# Mutating a nanobody against a Methylobacterium ribonuclease

The target is a ribonuclease from an unclassified Methylobacterium, or possibly one domain of it.

Target sequence: MALLGDGRQRVHPFVIGELALGSLRDRTTVLTPLERMPSTPIAEPDEVMHLITEQALHGLGIGYVDAHLLASAELMPGSRIWTRDRRLAAASERLGLSYHAPH

Starting nanobody, numbered sequentially along the chain: QVQLVETGGGLVQTGGSLRLSCKASGRTSSILRAGWFRQAPGKERDFVAKIVIATGYATYADSVKGRFTISRDNASNMVYLLMNNLKPEDTAVYYCAAIDGYYGPLSQPSAYAYWGQGTQVTVSS

The two are predicted to dock like this:
Amino acid sequence: MALLGDGRQRVHPFVIGELALGSLRDRTTVLTPLERMPSTPIAEPDEVMHLITEQALHGLGIGYVDAHLLASAELMPGSRIWTRDRRLAAASERLGLSYHAPH
Amino acid sequence: QVQLVETGGGLVQTGGSLRLSCKASGRTSSILRAGWFRQAPGKERDFVAKIVIATGYATYADSVKGRFTISRDNASNMVYLLMNNLKPEDTAVYYCAAIDGYYGPLSQPSAYAYWGQGTQVTVSS
């Protein structure tokens, strides 16, 4: 699961969609809080393709939803991505978008 | 909230140029994207161009690509539309619009939360 923060935690609508396609043990307990969180803005497809090209994101093992989250972060200056997915975390770090929890 | 005011409209000959300006005031730091739309008499409000405020990435309607340039100056809270090689079919009221993180296709007027009053552009033959 991946979250975006710019002083408030936000969830990308496509991330909710991907979770909803999974086999959740307690769907209401997982999905209801996420659906109530503030959403990230959604990048247009051409904005996502522009980012993929400009940052050479091909071949890094990230999916299109991951690219959407990165593009959403680029729309919001000062935003950071928190994720447990190792590949998205590496891509986020490369773009200077990683969230680093305080010690 | 955000207030938008357009200036720079007027009468221009075919082949001429005109630059529209849009001044944003209020809570302008929340604006993520801005755009220009136009409405000819008896027609729907049509997409012209949009710009991502943070990055400057711009997108254009096919009918204006190569002739129009959208730009912004974040320090002055200004968005511009430079219109070159104007044609009579460009005659319309031009509106500045902005969004602070709302969803939807940005070619659709319903995606934008804030609107200016419009400025008339008339291209004579």
């Amino acid at each position: 699961m991946a979250l975006l923060g710019d002083g408030r935690q936000r969830v990308h609508p496509f991330v909710i969609g991907e979770l909803a396609l999974g086999s959740l043990r307690d769907r209401t307990t997982v999905l209801t809080p996420l659906e109530r969180m503030p959403s990230t803005p959604i990048a247009e497809p051409d904005e996502v393709m522009h980012l993929i090209t400009e940052q050479a994101l091909h071949g890094l093992g990230i999916g299109y939803v991951d690219a959407h989250l990165l593009a959403s972060a680029e729309l919001m200056p000062g935003s950071r991505i928190w994720t447990r997915d190792r590949r998205l975390a590496a891509a986020s770090e490369r773009l200077g978008l990683s969230y680093h929890a305080p010690h | 909230q955000v207030q938008l005011v357009e200036t720079g409209g007027g009468l221009v000959q075919t082949g001429g140029s005109l630059r529209l300006s849009c001044k944003a005031s209020g809570r302008t730091s929340s604006i993520l994207r801005a755009g220009w739309f136009r409405q000819a008499p008896g027609k729907e409000r049509d997409f012209v161009a949009k710009i991502v405020i943070a990055t400057g990435y711009a997108t254009y309607a096919d009918s204006v690509k190569g002739r129009f340039t959208i730009s912004r100056d974040n320090a002055s809270n200004m968005v511009y539309l430079l219109m070159n090689n104007l044609k009579p079919e460009d005659t319309a009221v031009y509106y500045c619009a902005a969004i602070d993180g709302y969803y939807g296709p940005l070619s659709q007027p319903s995606a934008y939360a804030y609107w200016g009053q419009g400025t008339q552009v008339t291209v004579s033959s």

All structures and binding outcomes here are computer predictions, not measurements.

## The CDR3 loop

Does L106R, in the binder's CDR3, weaken the interaction with the target?

Prediction: No, it is essentially unaffected. Neither the starting design nor this candidate settles into a reliable pose, so there are no contacts to compare. The starting design remains the current lead.

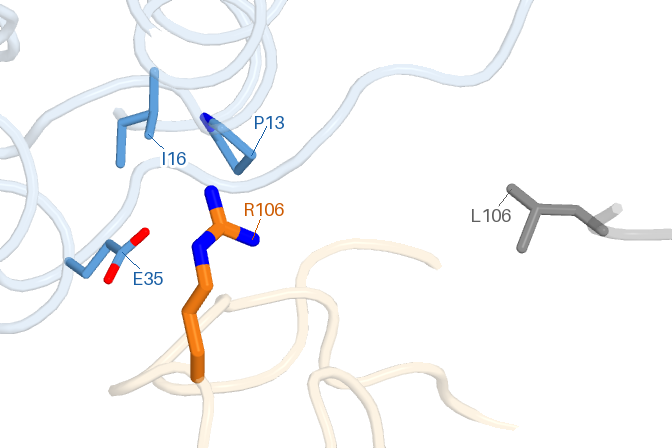
L106R near target P13, I16 and E35, with the old binder laid onto the new pose; in the close-ups, old side chains are gray, new ones orange and target residues blue. These views use one predicted model apiece and draw its polar contacts as dashes; the description keeps to bonds found in a majority of the models.

Is the L106H candidate going to bind the target worse?

Prediction: No, about equally. With histidine in place of leucine, the binder's placement is still uncertain, and the mutation is set aside.

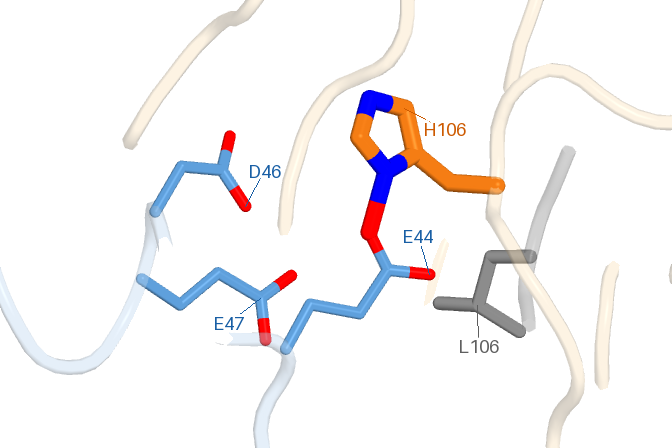
L106H with target D46, E44 and E47.

## CDR2 and CDR1

What's the verdict on T59K, in the binder's CDR2?

Prediction: Favourable: binding improves. A credible pose now emerges, with K59 resting against target D46. Lysine is longer than threonine and positively charged, which plausibly suits this acidic spot, although no salt bridge is seen. T59K is carried forward in the current lead.

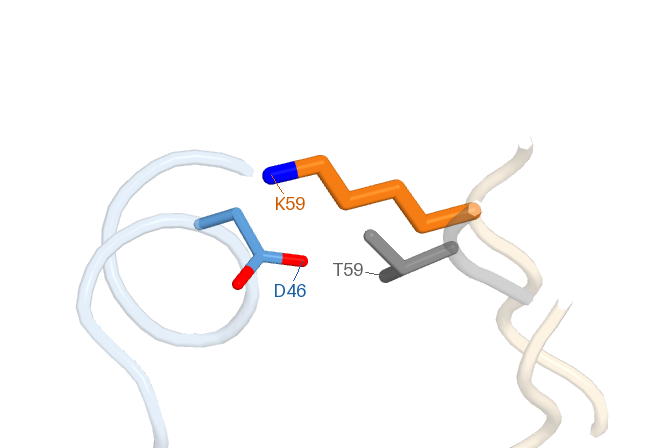
T59K with target D46.

Does R33K, in the binder's CDR1, weaken the interaction?

Prediction: Yes, it does. R33 hydrogen-bonds to the backbone of target I42, forms a salt bridge with E47 and lies against L75. K33 keeps the E47 bridge and adds one to E44, as does binder K50, but the I42 and L75 contacts disappear. Charge alone seems insufficient: arginine's broad, flat tip can probably serve several partners in a way that lysine cannot. R33 stays.

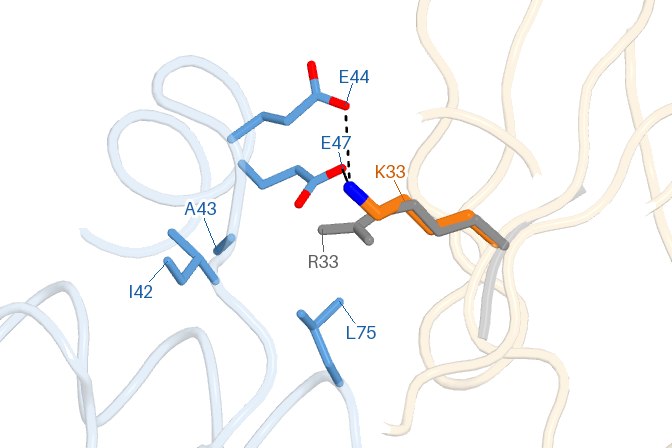
R33K with target I42, A43, E44, E47 and L75.

Is the candidate with Y57Q, in CDR2, going to bind worse?

Prediction: Yes, far worse. Binder Y57 hydrogen-bonds to target D46 and nestles against D46, E47 and H50, all helical residues. With glutamine, no dependable pose remains. Glutamine can also make hydrogen bonds, so the missing aromatic ring is a likely cause. The current lead keeps Y57.

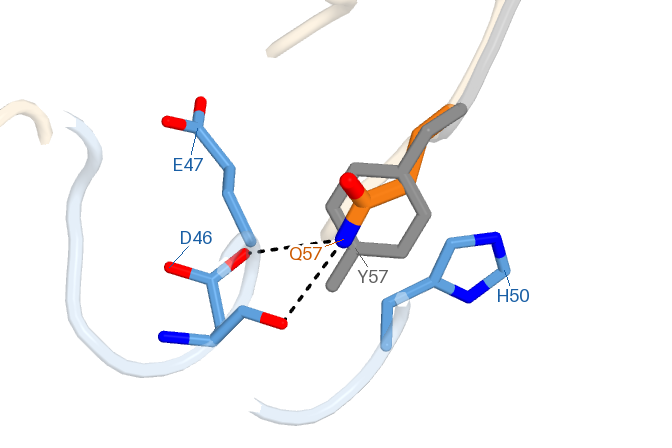
Y57Q with target D46, E47 and H50.

What's the verdict on V52I in CDR2 together with A111G in CDR3?

Prediction: Favourable, with stronger binding. Binder I52 touches target E47 and L75, just as valine does, while position 111 has no lasting target contact before or after. Binder T55 loses its contact with target E74. Isoleucine's extra carbon may fill the space beside L75 better, but neither mutation is tested alone, so neither can take the credit. Both join the current lead.

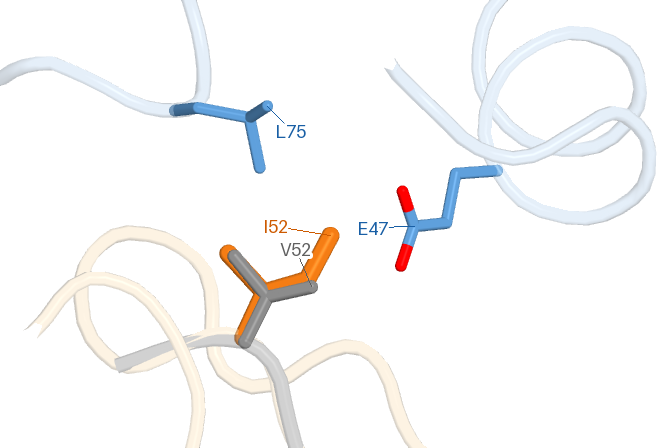
V52I with target E47 and L75.

## CDR3 and CDR2

Does P105K, in the binder's CDR3, weaken the interaction?

Prediction: Yes, the interaction weakens. Proline and lysine both only graze target E44, so the added charge finds no salt bridge. Binder T55 regains its contact with target E74, and the contacts do not explain the decline. Proline's rigid ring may help hold the loop in shape. P105 is retained.

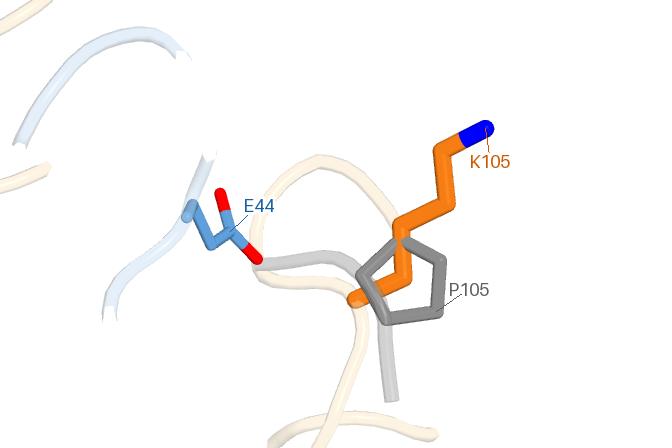
P105K with target E44.

Is the candidate with A54G, in CDR2, going to bind worse?

Prediction: Yes, much worse. The methyl group of binder A54 sits against P77 in a target loop, and with glycine the binder's placement becomes uncertain. Removing a small hydrophobic contact and loosening the backbone could both contribute. Alanine stays.

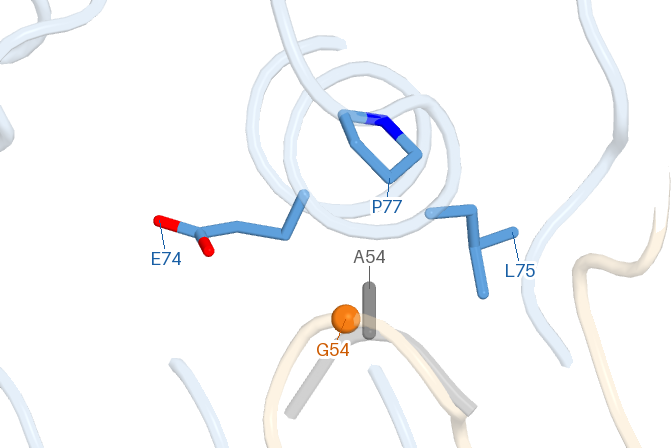
A54G with target E74, L75 and P77.

What's the verdict on Y57Q now that the current lead carries I52 and G111?

Prediction: Unfavourable, with far weaker binding. Y57 makes the same hydrogen bond to target D46 and the same contacts with D46, E47 and H50 as before, and glutamine again leaves no reliable pose. The intervening mutations do not make the tyrosine dispensable, and it is kept.

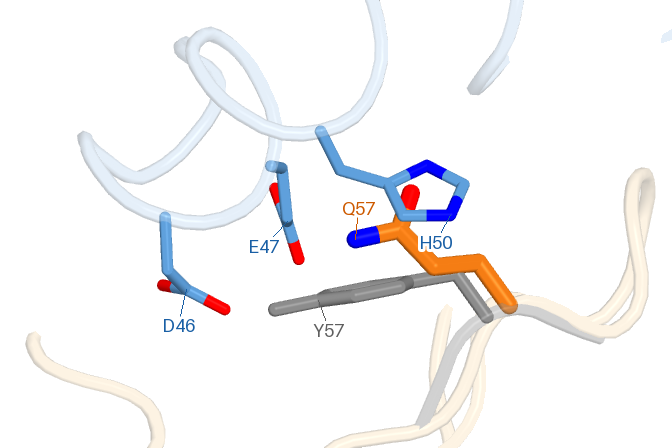
Y57Q in the updated binder, with target D46, E47 and H50.

Does Y57M in CDR2, paired with G104K in CDR3, weaken the interaction?

Prediction: Yes, severely. In the current lead, Y57 lies across target D46, E47 and H50 and G104 just brushes E44, whereas this candidate has no credible pose. Methionine offers neither a ring nor a hydroxyl for D46, and lysine may not suit a backbone shaped around glycine. Either could be responsible, and both are dropped.

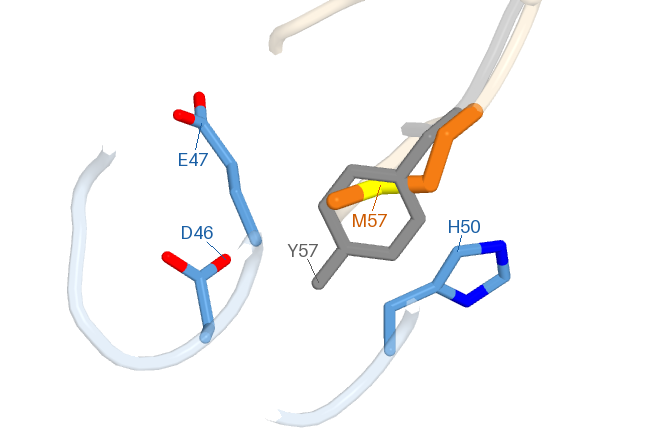
Y57M with target D46, E47 and H50.

Is the candidate with I99T, in the binder's CDR3, going to bind worse?

Prediction: No, far better. Neither isoleucine nor threonine makes a persistent contact with the target, so the contacts cannot account for this large gain. A smaller, more polar residue near the base of CDR3 might help the loop adopt a suitable shape, but that is conjecture. I99T becomes part of the current lead.

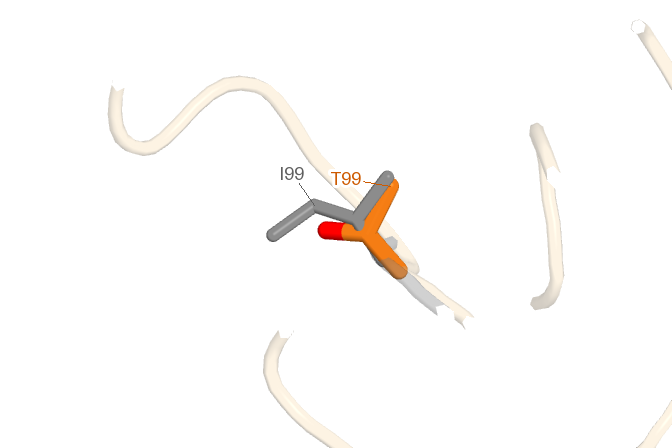
I99T, with no target residue close enough to be drawn.

What's the verdict on I52T in CDR2 together with L106W in CDR3?

Prediction: Unfavourable, and by a wide margin. Binder T52 still touches target E47 and gains a hydrogen bond to it, but loses isoleucine's contact with L75. Binder L106 rests against target E44 and hydrogen-bonds to it through the backbone; the bulkier W106 touches E44 and D46 without that bond.

The effects spread. Binder R33 leaves target L75 and gains packing and a salt bridge with E44, while binder A54 picks up L75. Binder K50 stops packing against target E47, and Y57 loses its hydrogen bond to D46. The new contacts apparently cannot make up for the disturbed arrangement, though the blame cannot be divided between the mutations. Neither is kept.

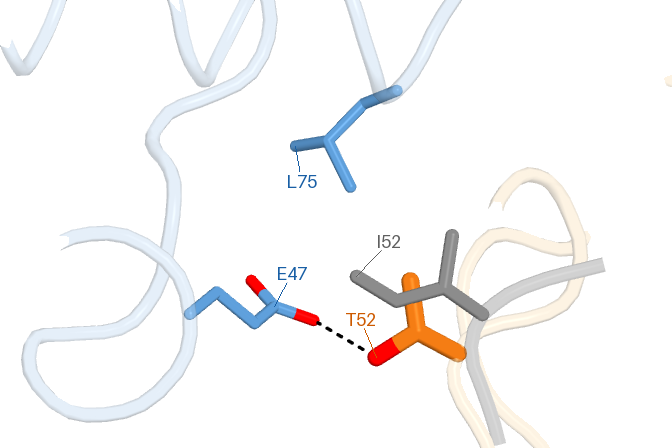
I52T with target E47 and L75.

## CDR1 and the neighbouring loops

Does R33M, in the binder's CDR1, weaken the interaction?

Prediction: Yes, greatly, and no trustworthy pose remains. Methionine is long and could in principle lie against target L75, but it cannot reproduce arginine's salt bridge with E47 or donate a side-chain hydrogen bond to the I42 backbone. Length without the charged tip seems inadequate, so R33 stays.

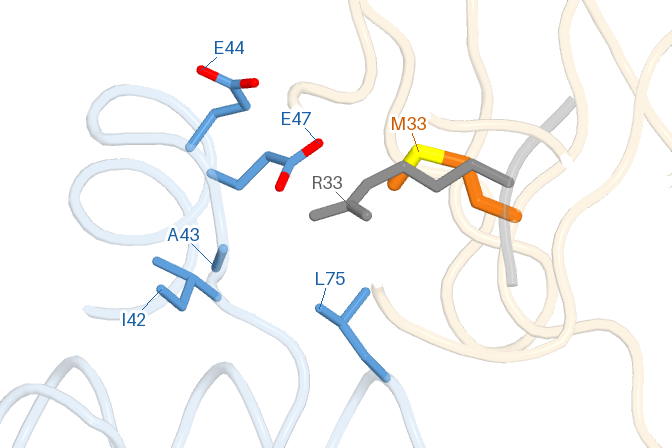
R33M with target I42, A43, E44, E47 and L75.

Is the candidate with R33I in CDR1 and P105H in CDR3 going to bind worse?

Prediction: Yes, far worse, with the binder's position left unresolved. Short, branched isoleucine cannot supply R33's polar links to target I42 and E47. Histidine replaces a proline that only skims target E44 but may stiffen the loop. Other single mutations at each position are also predicted to hurt, so both may contribute here. The current lead is unchanged.

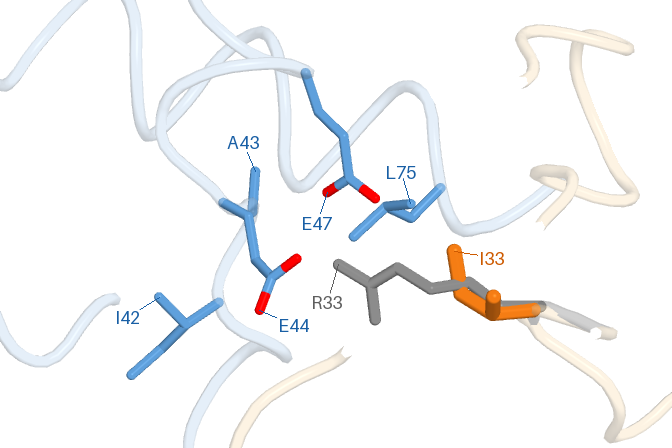
R33I with target I42, A43, E44, E47 and L75, the variant laid onto the earlier design's pose.

What's the verdict on R33Y in CDR1 together with K50H in CDR2?

Prediction: Unfavourable, with much weaker binding and no convincing pose. In the current lead, binder K50 forms salt bridges with target E44, D46 and E47, while R33 also bridges to E47. Tyrosine is neutral and histidine usually is too, so the pair probably strips two positive charges from this acidic patch. Their separate effects are unknown, and both are discarded.

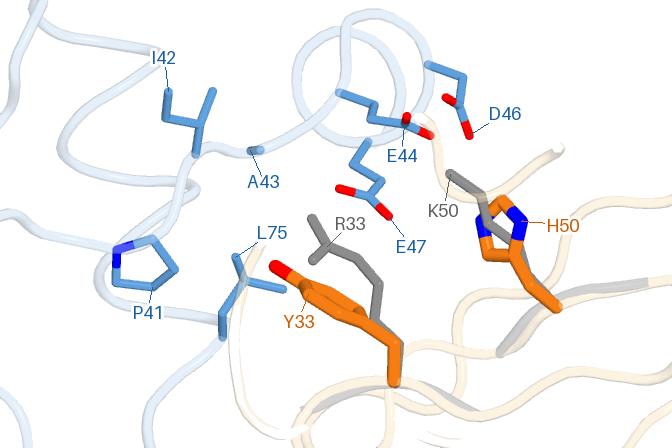
R33Y and K50H with target P41, I42, A43, E44, D46, E47 and L75, the variant laid onto the earlier design's pose.

Does R33G in CDR1, combined with K59R in CDR2, weaken the interaction?

Prediction: Yes, sharply, and the pose is again uncertain. Glycine removes the side chain that engages target I42, E47 and L75, while K59R preserves the positive charge at a position touching target D46. The other R33 mutations make glycine the likelier cause, but K59R is never tested alone. Neither is carried forward.

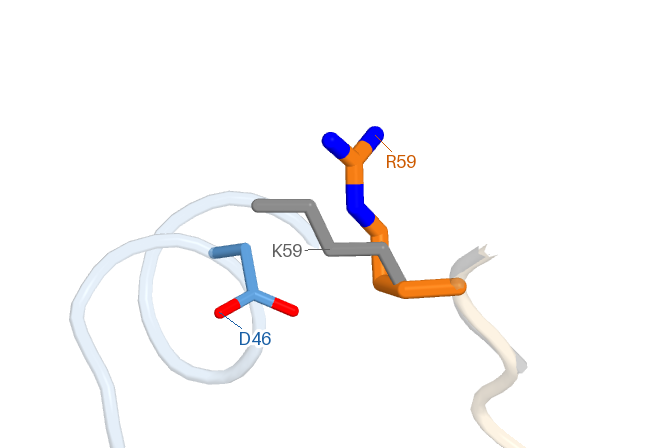
K59R with target D46, the variant laid onto the earlier design's pose.

## The interface as a whole

The best design carries V52I, T59K, I99T and A111G. It is predicted to bind far better than the starting nanobody, with a confidently modelled interface.

Final sequence: QVQLVETGGGLVQTGGSLRLSCKASGRTSSILRAGWFRQAPGKERDFVAKIIIATGYAKYADSVKGRFTISRDNASNMVYLLMNNLKPEDTAVYYCAATDGYYGPLSQPSGYAYWGQGTQVTVSS

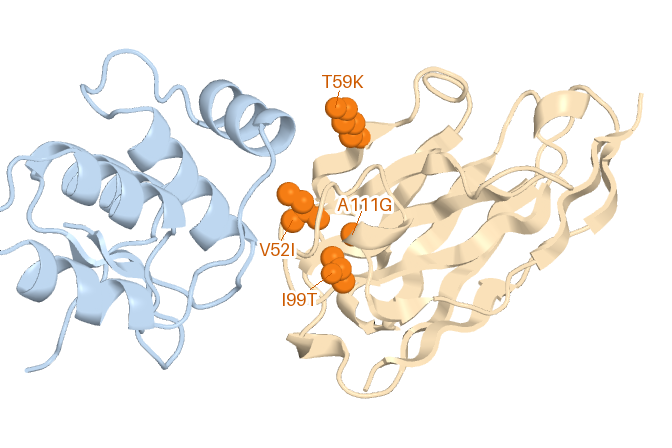
The final complex, with the target pale blue, the binder pale orange and the side chains that differ from the start as orange spheres.

The predictions favour positive charge facing the target's acidic E44, D46 and E47. Binder K50 bridges all three, K59 rests on D46, and R33 links E47 with the I42 backbone and L75. Position 33 appears to need arginine specifically, since even lysine falls short. At position 57 they favour tyrosine, with a ring to cover target D46, E47 and H50 and a hydrogen bond to D46.

Around that core, the favoured design places nonpolar side chains on nonpolar partners: binder I52 on target L75, A54 on P77 and L32 on P41. Binder Y102 and L106 both pack against and hydrogen-bond to target E44, with Y102 also touching I42, though Y102 and L32 are never varied. Threonine is favoured at binder position 99 despite making no steady contact.

The predictions argue against replacing R33 or Y57, trimming A54 to glycine, or swapping P105 for lysine, and more tentatively against pairing a polar residue at 52 with a bulky one at 106. Extra charge or extra salt bridges alone do not improve predicted binding; this target seems to want charge placed where the surrounding packing and hydrogen bonds stay intact.